# Reviewing nanobody substitutions against a TfoX N-terminal domain

The surface this nanobody covered ran from a helix, through a loop, to a short strand and the loop beyond it. It belonged to the target, a TfoX N-terminal domain-containing protein from Actinomycetota, and mixed nonpolar side chains with glutamates and exposed backbone.

Target sequence: MAYDLDLAERVRELVGGADERRMFGGLAFLVNGHMAVCVSGQGGLMVRVPAEETGALIGREHVEPMVMSGREVRGWIRVSTAGVSDTRRLRSWVDRGIAYARSLHPK

Starting nanobody: QLQLVESGGGLVQAGGSLRLSCTASGSVYSGGWFRQGPGKEREFVAYIYVSVGSEYYADSVKGRFTISRDNAKNTLYLQMNSLKSEDTAVYYCAAVSKPGAESRVWGKGTRVTVSS

Co-folded model of the target and the binder:
């Protein structure tokens, strides 16, 4: 299934000039050579986070662990469409993914 | 709509244990426990995703609390050990019946008081 084109455009405006690649069945935005966020083909936004932060983030409304092929993908969460419905919420999540990707060694 | 009933709260001494139960009116895709202490905002405690079996805990309860479930009874449990006065709160069960739900359903809460 194709990813949400409207959400992708909103993310593109917030990231500003990141590389884009089809990954995870959606559209990934890369910062520092690392995936920062991905617009999901299943709806919502996948966000890369430090693996140790996943537990705290799962407690938030609209946040689920990222699961692929029946397995949790450590270091990623999924935020539902409602969780990124307004620009402030979307920016907050995008900034979190970007900040983490920038903290990693460039590749 | 899914309905949730918590039980098992009460008064317990510091260092003691309690087990909370949350019985759901139907199948649970994911669910867990949150709590609200006096004068505080509601905070995450523990959560479980049924399909993958993943369990998540707030840092403040890791190693002391254990979430579990009994699918045949549609029941979630929170085993609370080594209780501290800061664990005093109203504990709420929250759950969803299917993946991708926009919001969780909440119980009315069960009070836990930890005395020193």
């Amino acid at each position: 299934m194709a990813y949400d084109l409207d959400l992708a455009e909103r993310v593109r405006e917030l990231v500003g000039g990141a590389d884009e690649r089809r990954m995870f069945g959606g559209l990934a935005f890369l910062v520092n050579g690392h995936m920062a966020v991905c617009v999901s083909g299943q709806g919502g936004l996948m966000v890369r986070v430090p693996a140790e932060e996943t537990g705290a983030l799962i407690g938030r409304e609209h946040v689920e662990p990222m699961v692929m092929s029946g397995r949790e993908v450590r270091g990623w969460i999924r935020v539902s469409t409602a969780g990124v419905s307004d620009t402030r919420r979307l920016r907050s999540w995008v900034d979190r993914g970007i900040a983490y990707a920038r903290s990693l060694h460039p590749k | 709509q899914l309905q949730l009933v918590e039980s098992g709260g009460g008064l317990v001494q510091a260092g003691g244990s309690l087990r909370l139960s949350c019985t759901a009116s139907g199948s649970v895709y994911s669910g867990g426990w949150f709590r609200q202490g006096p004068g505080k905002e509601r905070e995450f405690v523990a959560y479980i995703y049924v399909s993958v079996g993943s369990e998540y805990y707030a840092d403040s309860v890791k190693g002391r609390f254990t979430i579990s479930r009994d699918n045949a009874k549609n029941t979630l449990y929170l085993q609370m050990n080594s209780l501290k006065s800061e664990d005093t709160a109203v504990y709420y069960c929250a759950a969803v019946s299917k993946p991708g739900a926009e919001s969780r359903v909440w119980g009315k809460g069960t009070r836990v008081t930890v005395s020193s």

In the starting model, the binder's F34 and F44 rested on the helix at target G59. Binder Y49 and Y56 covered target I58 and P65, while binder G100, E102 and R104 made hydrogen bonds along the stretch from target I58 to E64.

Every structure and outcome here was computed, with nothing measured in a lab. Each trial was made on, and compared with, the best design up to that point, called the working design.

## 1. Y56→M

Here is what Y56→M did to the binder: it lowered predicted affinity. The tyrosine had lain against target I58, P65 and E72 and hydrogen-bonded to E72. With methionine, the binder could not be placed reliably, so its new contacts were unknown. Losing both a flat ring and a hydroxyl was a plausible cause, and Y56 stayed.

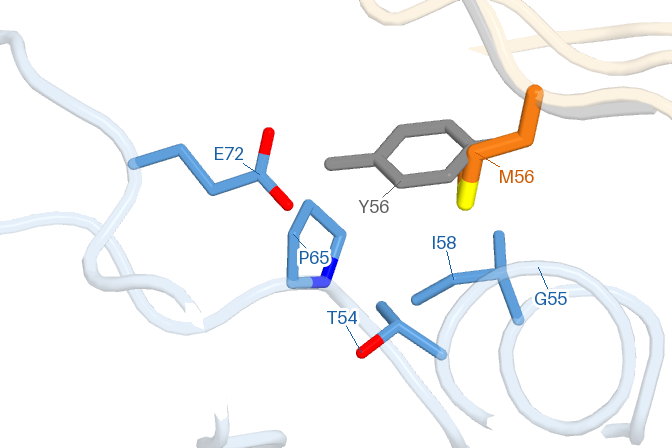
Y56→M laid onto the earlier pose, with the old side chain gray, the new one orange, and target T54, G55, I58, P65 and E72 blue. In every panel, a dashed line is a polar contact in that particular model; the description keeps to bonds found in a majority of the models.

## 2. E102→H

In a word, the prediction for E102→H was worse. The glutamate had bonded to target H62 through its own backbone, and the histidine variant gave no trustworthy pose. Histidine has the same backbone atoms, so that contact did not explain the loss. E102 was retained.

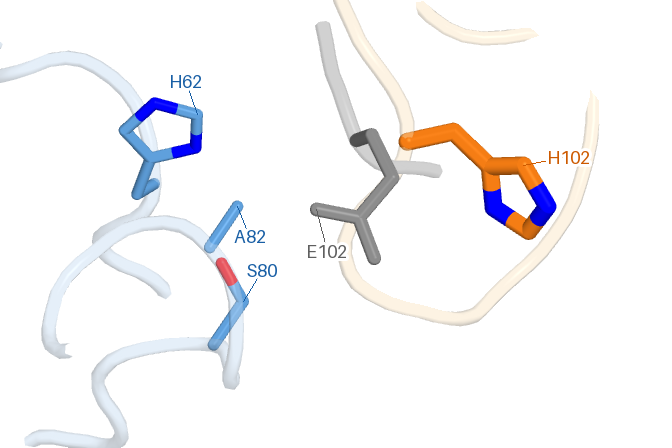
E102→H laid onto the earlier pose, near target H62, S80 and A82.

## 3. G100→N

G100→N was computed to be favorable for binding. Glycine had offered only a backbone hydrogen bond to target E64. Asparagine kept it, settled against target G43 and S80, and hydrogen-bonded to both the backbone and side chain of T81. Elsewhere, binder V52 reached target G70, while binder F34 left target G59. The short amide appeared to engage polar groups beyond glycine's reach, and this variant became the working design.

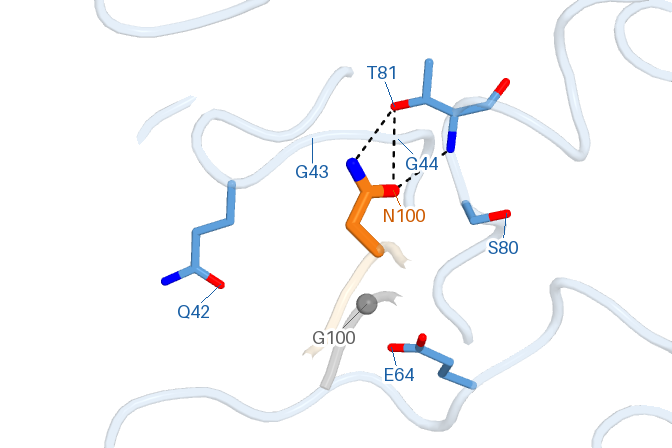
G100→N among target Q42, G43, G44, E64, S80 and T81.

## 4. S103→K

Introducing S103→K left predicted binding about the same. Serine had grazed target E61, and lysine only brushed E61 and H62. Binder F34 regained target G59 as binder V52 lost target V67. No salt bridge formed despite the nearby glutamate, which suggested that this position sat at the fringe of the interface. The substitution was not kept.

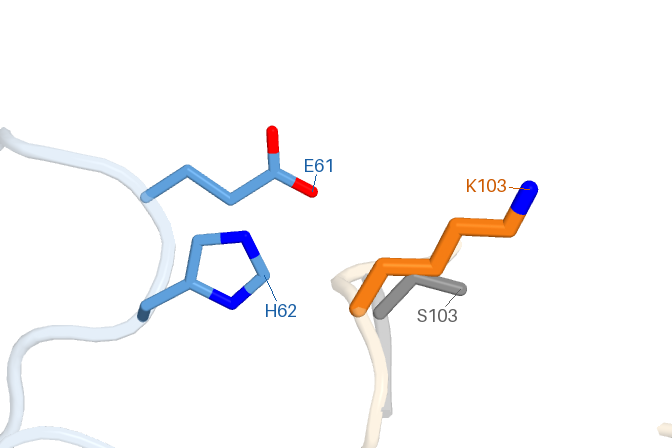
S103→K beside target E61 and H62.

## 5. V52→I, N100→F and R104→L

Together, V52→I, N100→F and R104→L sharply lowered modelled affinity. Binder V52 had touched target V67 and G70, binder N100 had bonded to target E64 and T81, and binder R104 to the target backbone from I58 to R60. The variant had no dependable pose. Replacing two polar side chains with nonpolar ones probably cost hydrogen bonds, but this trial could not divide the blame. None was carried forward.

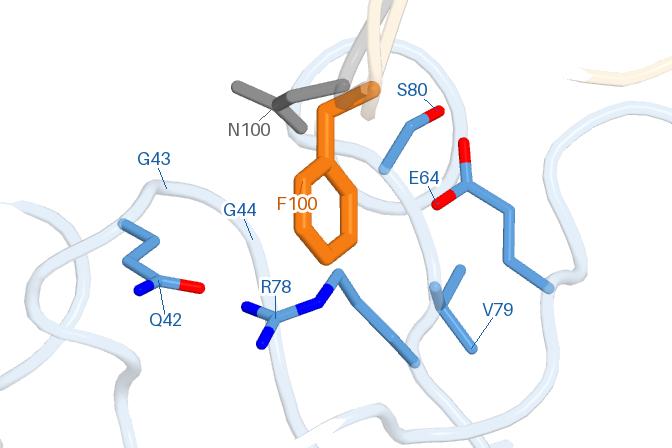
N100→F laid onto the earlier pose, with target Q42 to G44, E64 and R78 to S80.

## 6. V52→T

One word summed up the prediction for V52→T: neutral. Valine had leaned on target V67 and G70. Threonine, similar in shape but carrying a hydroxyl, kept V67, gave up G70 and hydrogen-bonded to E72. The new bond may merely have offset the lost packing and the cost of shedding water. V52 remained.

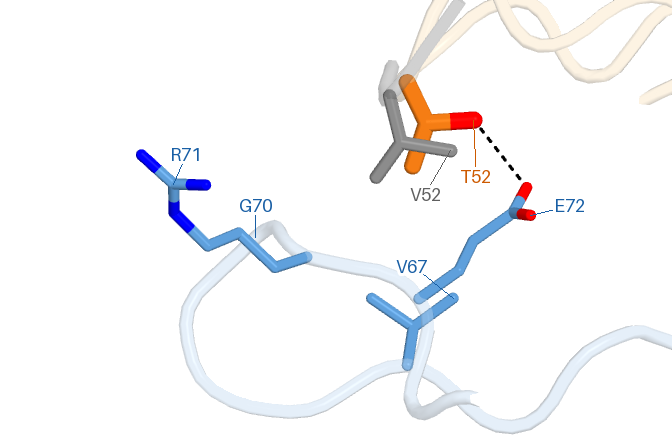
V52→T near target V67, G70, R71 and E72.

## 7. Y56→N

Y56→N was predicted to be unfavorable for binding. Asparagine touched target P65 and E72 but lacked tyrosine's contact with I58 and its hydrogen bond to E72. Binder F34 and F44 shifted their contacts on the helix, binder Y47 left target I58, and binder Y49 lost its bond to the target V63 backbone. With trial 1, this suggested that spanning target I58 to E72 took a ring tipped with a hydroxyl. Y56 was kept.

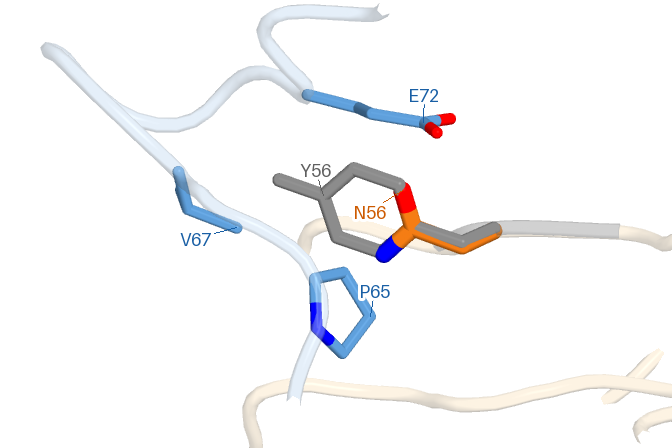
Y56→N with the old binder laid onto the new pose, beside target P65, V67 and E72.

## 8. Y47→V

Introducing Y47→V raised predicted binding. Tyrosine had pressed against target I58, which the smaller valine hardly reached, and binder R104 lost its bond to the backbone of that same residue. These contacts did not explain the gain. Relief of crowding near binder Y49 was one possibility. V47 entered the working design.

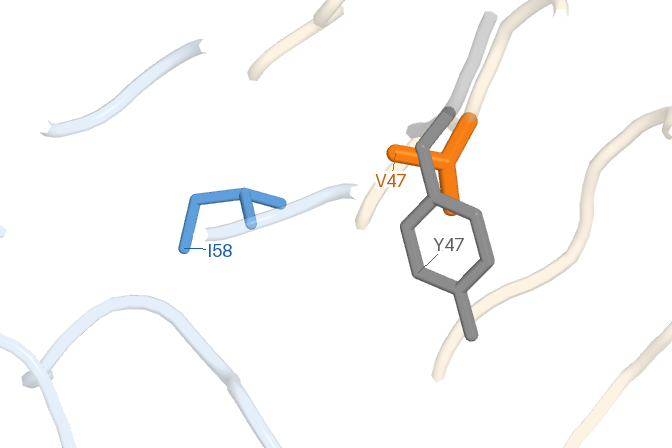
Y47→V next to target I58.

## 9. A101→R

What A101→R did was lower predicted affinity steeply. Alanine had made glancing contact with target E64 and S80, whereas arginine found no consistent partner, although binder Y29 gained a hydrogen bond to target E64. The contacts hardly accounted for so large a loss; the long side chain may have disturbed the loop carrying binder N100. A101 stayed.

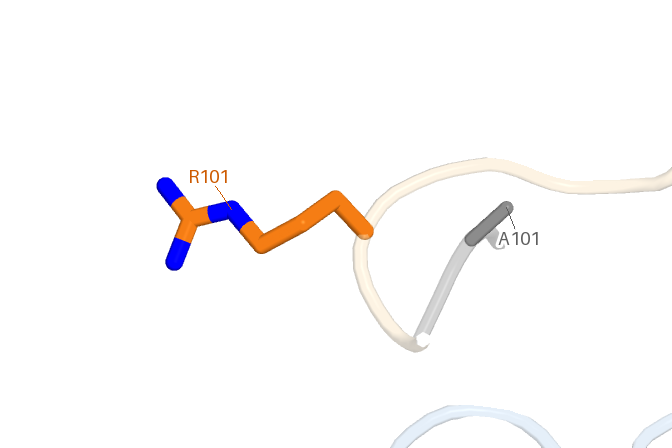
A101→R, with no target residue close enough to be drawn.

## 10. Y29→H, Y49→I and N100→T

For Y29→H, Y49→I and N100→T together, the computed verdict was worse. Histidine rested on target V67, which its predecessor had only skimmed. Isoleucine touched target P65 and E72 but gave up I58, E64 and the bond to the V63 backbone. Threonine met only target Q42, losing asparagine's bonds to E64 and T81.

Binder S30, F34 and V47 gained contacts with target E64, G59 and I58 respectively, while binder V52 and Y56 lost target V67 and P65. The missing bonds at binder position 100 were a plausible but unproven cause. The working design was unchanged.

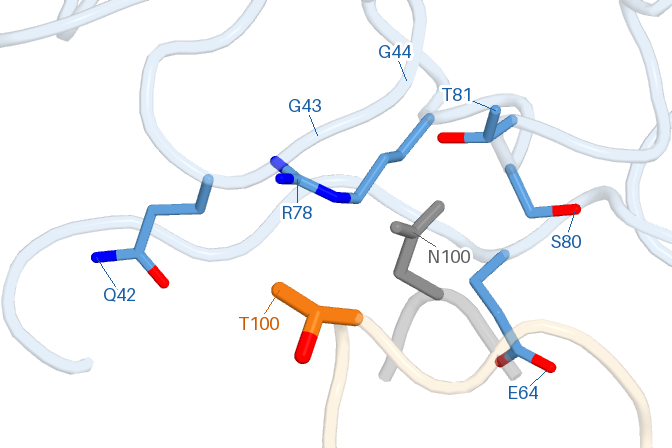
N100→T among target Q42, G43, E64, R78, S80 and T81.

## 11. Y49→I

Y49→I alone was roughly neutral for predicted binding. Tyrosine had covered target I58, E64 and P65 and bonded to the V63 backbone; isoleucine held only P65. Binder N100 also lost its backbone bond to target E64. Neighbors seemed to compensate, as binder S30 bonded to target E64, binder V47 met target I58 and binder V52 reached target R71. The substitution was not adopted, but it pointed to the other two, or the combination, for the loss in trial 10.

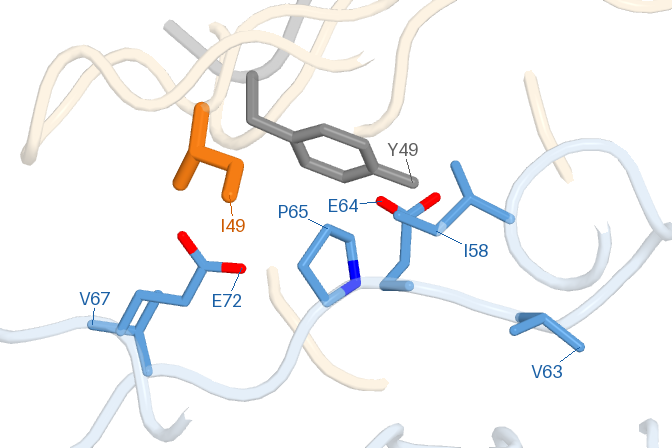
Y49→I against target I58, V63, E64, P65, V67 and E72.

## 12. Y49→L

Introducing Y49→L left modelled binding essentially intact. Leucine sat on target P65 and V67, without tyrosine's bond to V63. Binder Y29 gained packing on target V67 and bonds to the backbone of P65 and V67, while binder Y56 lost target G55 and binder N100 its bond to target E64. Position 49 apparently tolerated aliphatic side chains that still covered the target's proline. Y49 stayed in the working design.

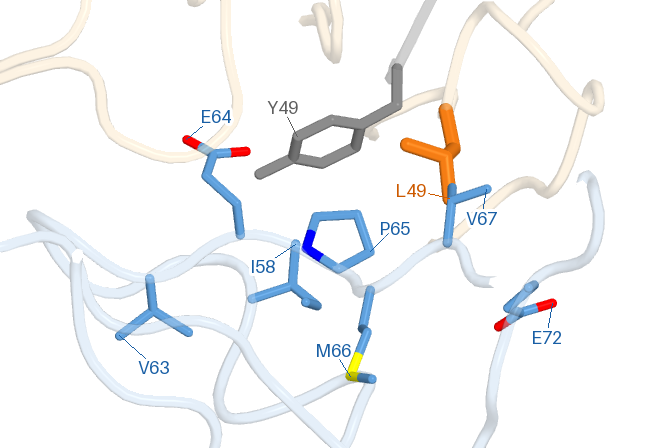
Y49→L against target I58, V63 to V67 and E72.

## 13. R104→L

Here is what R104→L did by itself: it greatly lowered predicted affinity. Arginine had hydrogen-bonded to the backbone of target R60, and leucine made no lasting contact. Backbone carbonyls exposed at the end of a helix suit a long, positively charged donor, which probably explained why leucine could not stand in. The same loss may have contributed in trial 5. R104 was retained.

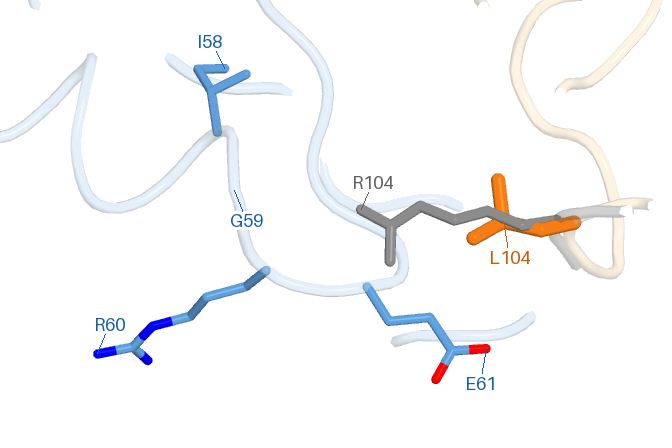
R104→L beside target I58, G59, R60 and E61.

## 14. N100→Q

Put briefly, N100→Q was predicted to be far worse. Glutamine kept the backbone bond to target E64, bonded to the backbone of Q42 and G43, and lay against R78 and S80, but no longer engaged T81. Binder Y56 also moved from target G55 to T54. Since the threonine variant had likewise lost target T81, the exact reach of asparagine's amide seemed to matter more than polarity alone. N100 stayed.

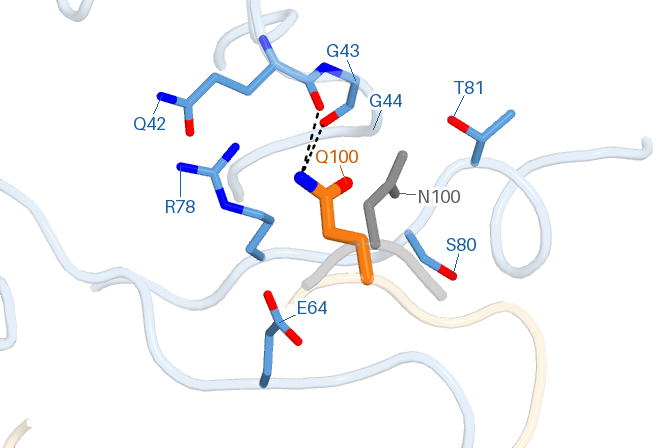
N100→Q among target Q42, G43, E64, R78, S80 and T81.

## 15. S30→A, V47→Y and Y49→I

The combination of S30→A, V47→Y and Y49→I was favorable for computed binding. Alanine settled on target P65, where serine had had no stable contact. The restored Y47 covered target I58, E64 and P65 and hydrogen-bonded to E64, while isoleucine lay over P65, V67 and E72. Binder Y29 bonded to the target P65 backbone, and binder F34 and S54 gained packing on target G59 and E72 respectively. Binder N100 lost its hold on target E64 and S80.

Binder Y47 thus took over the surface that Y49 had covered. Read with trial 8, this suggested that one tyrosine fitted there better than two, although no single substitution could be credited. All three were carried forward.

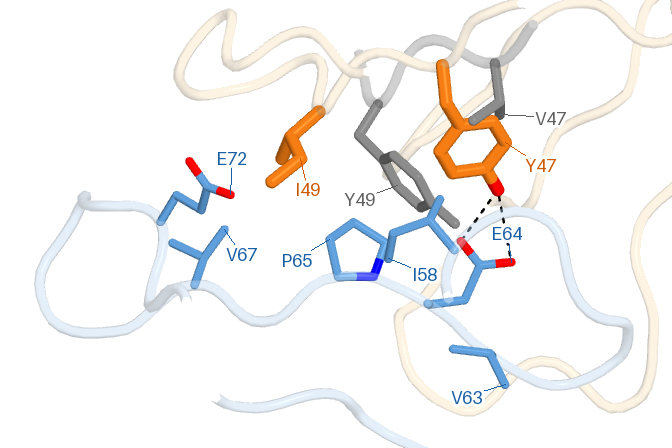
Y49→I and V47→Y against target I58, V63, E64, P65, V67 and E72.

## 16. V96→N

Introducing V96→N lowered predicted binding by a wide margin. Valine had packed against target E64, and asparagine hydrogen-bonded to it instead. Meanwhile binder Y29, A30 and Y47 all lost contacts with target P65. The new bond seemed poor compensation for a looser fit around the proline, and V96 was kept.

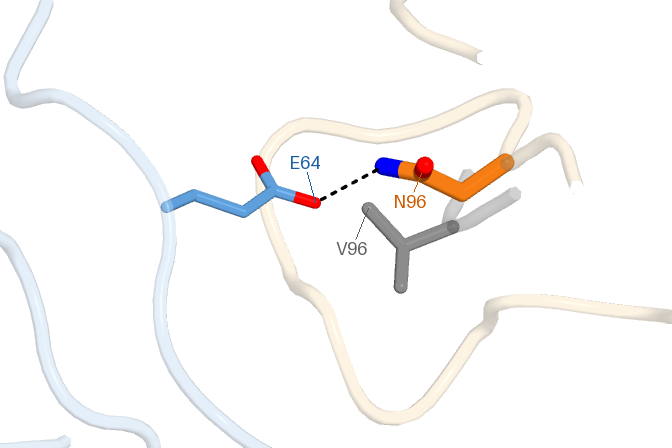
V96→N beside target E64.

## The resulting design and what the target favored

The best design overall came from trial 15. It differed from the start by S30→A, Y49→I and G100→N, had a confidently modelled interface, and was predicted to bind far better.

Final nanobody: QLQLVESGGGLVQAGGSLRLSCTASGSVYAGGWFRQGPGKEREFVAYIIVSVGSEYYADSVKGRFTISRDNAKNTLYLQMNSLKSEDTAVYYCAAVSKPNAESRVWGKGTRVTVSS

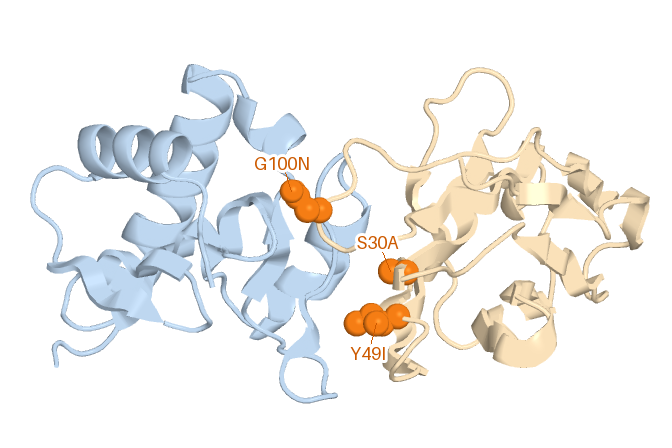
The final complex, with the target pale blue, the binder pale orange, and the side chains that differed from the start as orange spheres.

The predictions favored close packing around target I58, P65 and V67, supplied by binder Y29, A30, Y47, I49, V52 and Y56. Tyrosine was preferred at binder position 56, where it also bonded to target E72. Binder positions 47 and 49 did best as one tyrosine and one aliphatic residue, with Y47 and I49 ranking highest in the company of A30.

Around that core, the models favored asparagine at binder position 100 to meet target T81, arginine at 104 for the target backbone near R60, and nonpolar valine at 96 against target E64. In the final design, the arginine also formed a salt bridge with that glutamate.

Binder T52, L49 and K103 were tolerated without predicted gain. The predictions argued against methionine or asparagine at 56, asparagine at 96, glutamine at 100, arginine at 101, histidine at 102 and leucine at 104. They also argued against trading the fit at target P65 or T81 for a new hydrogen bond nearby.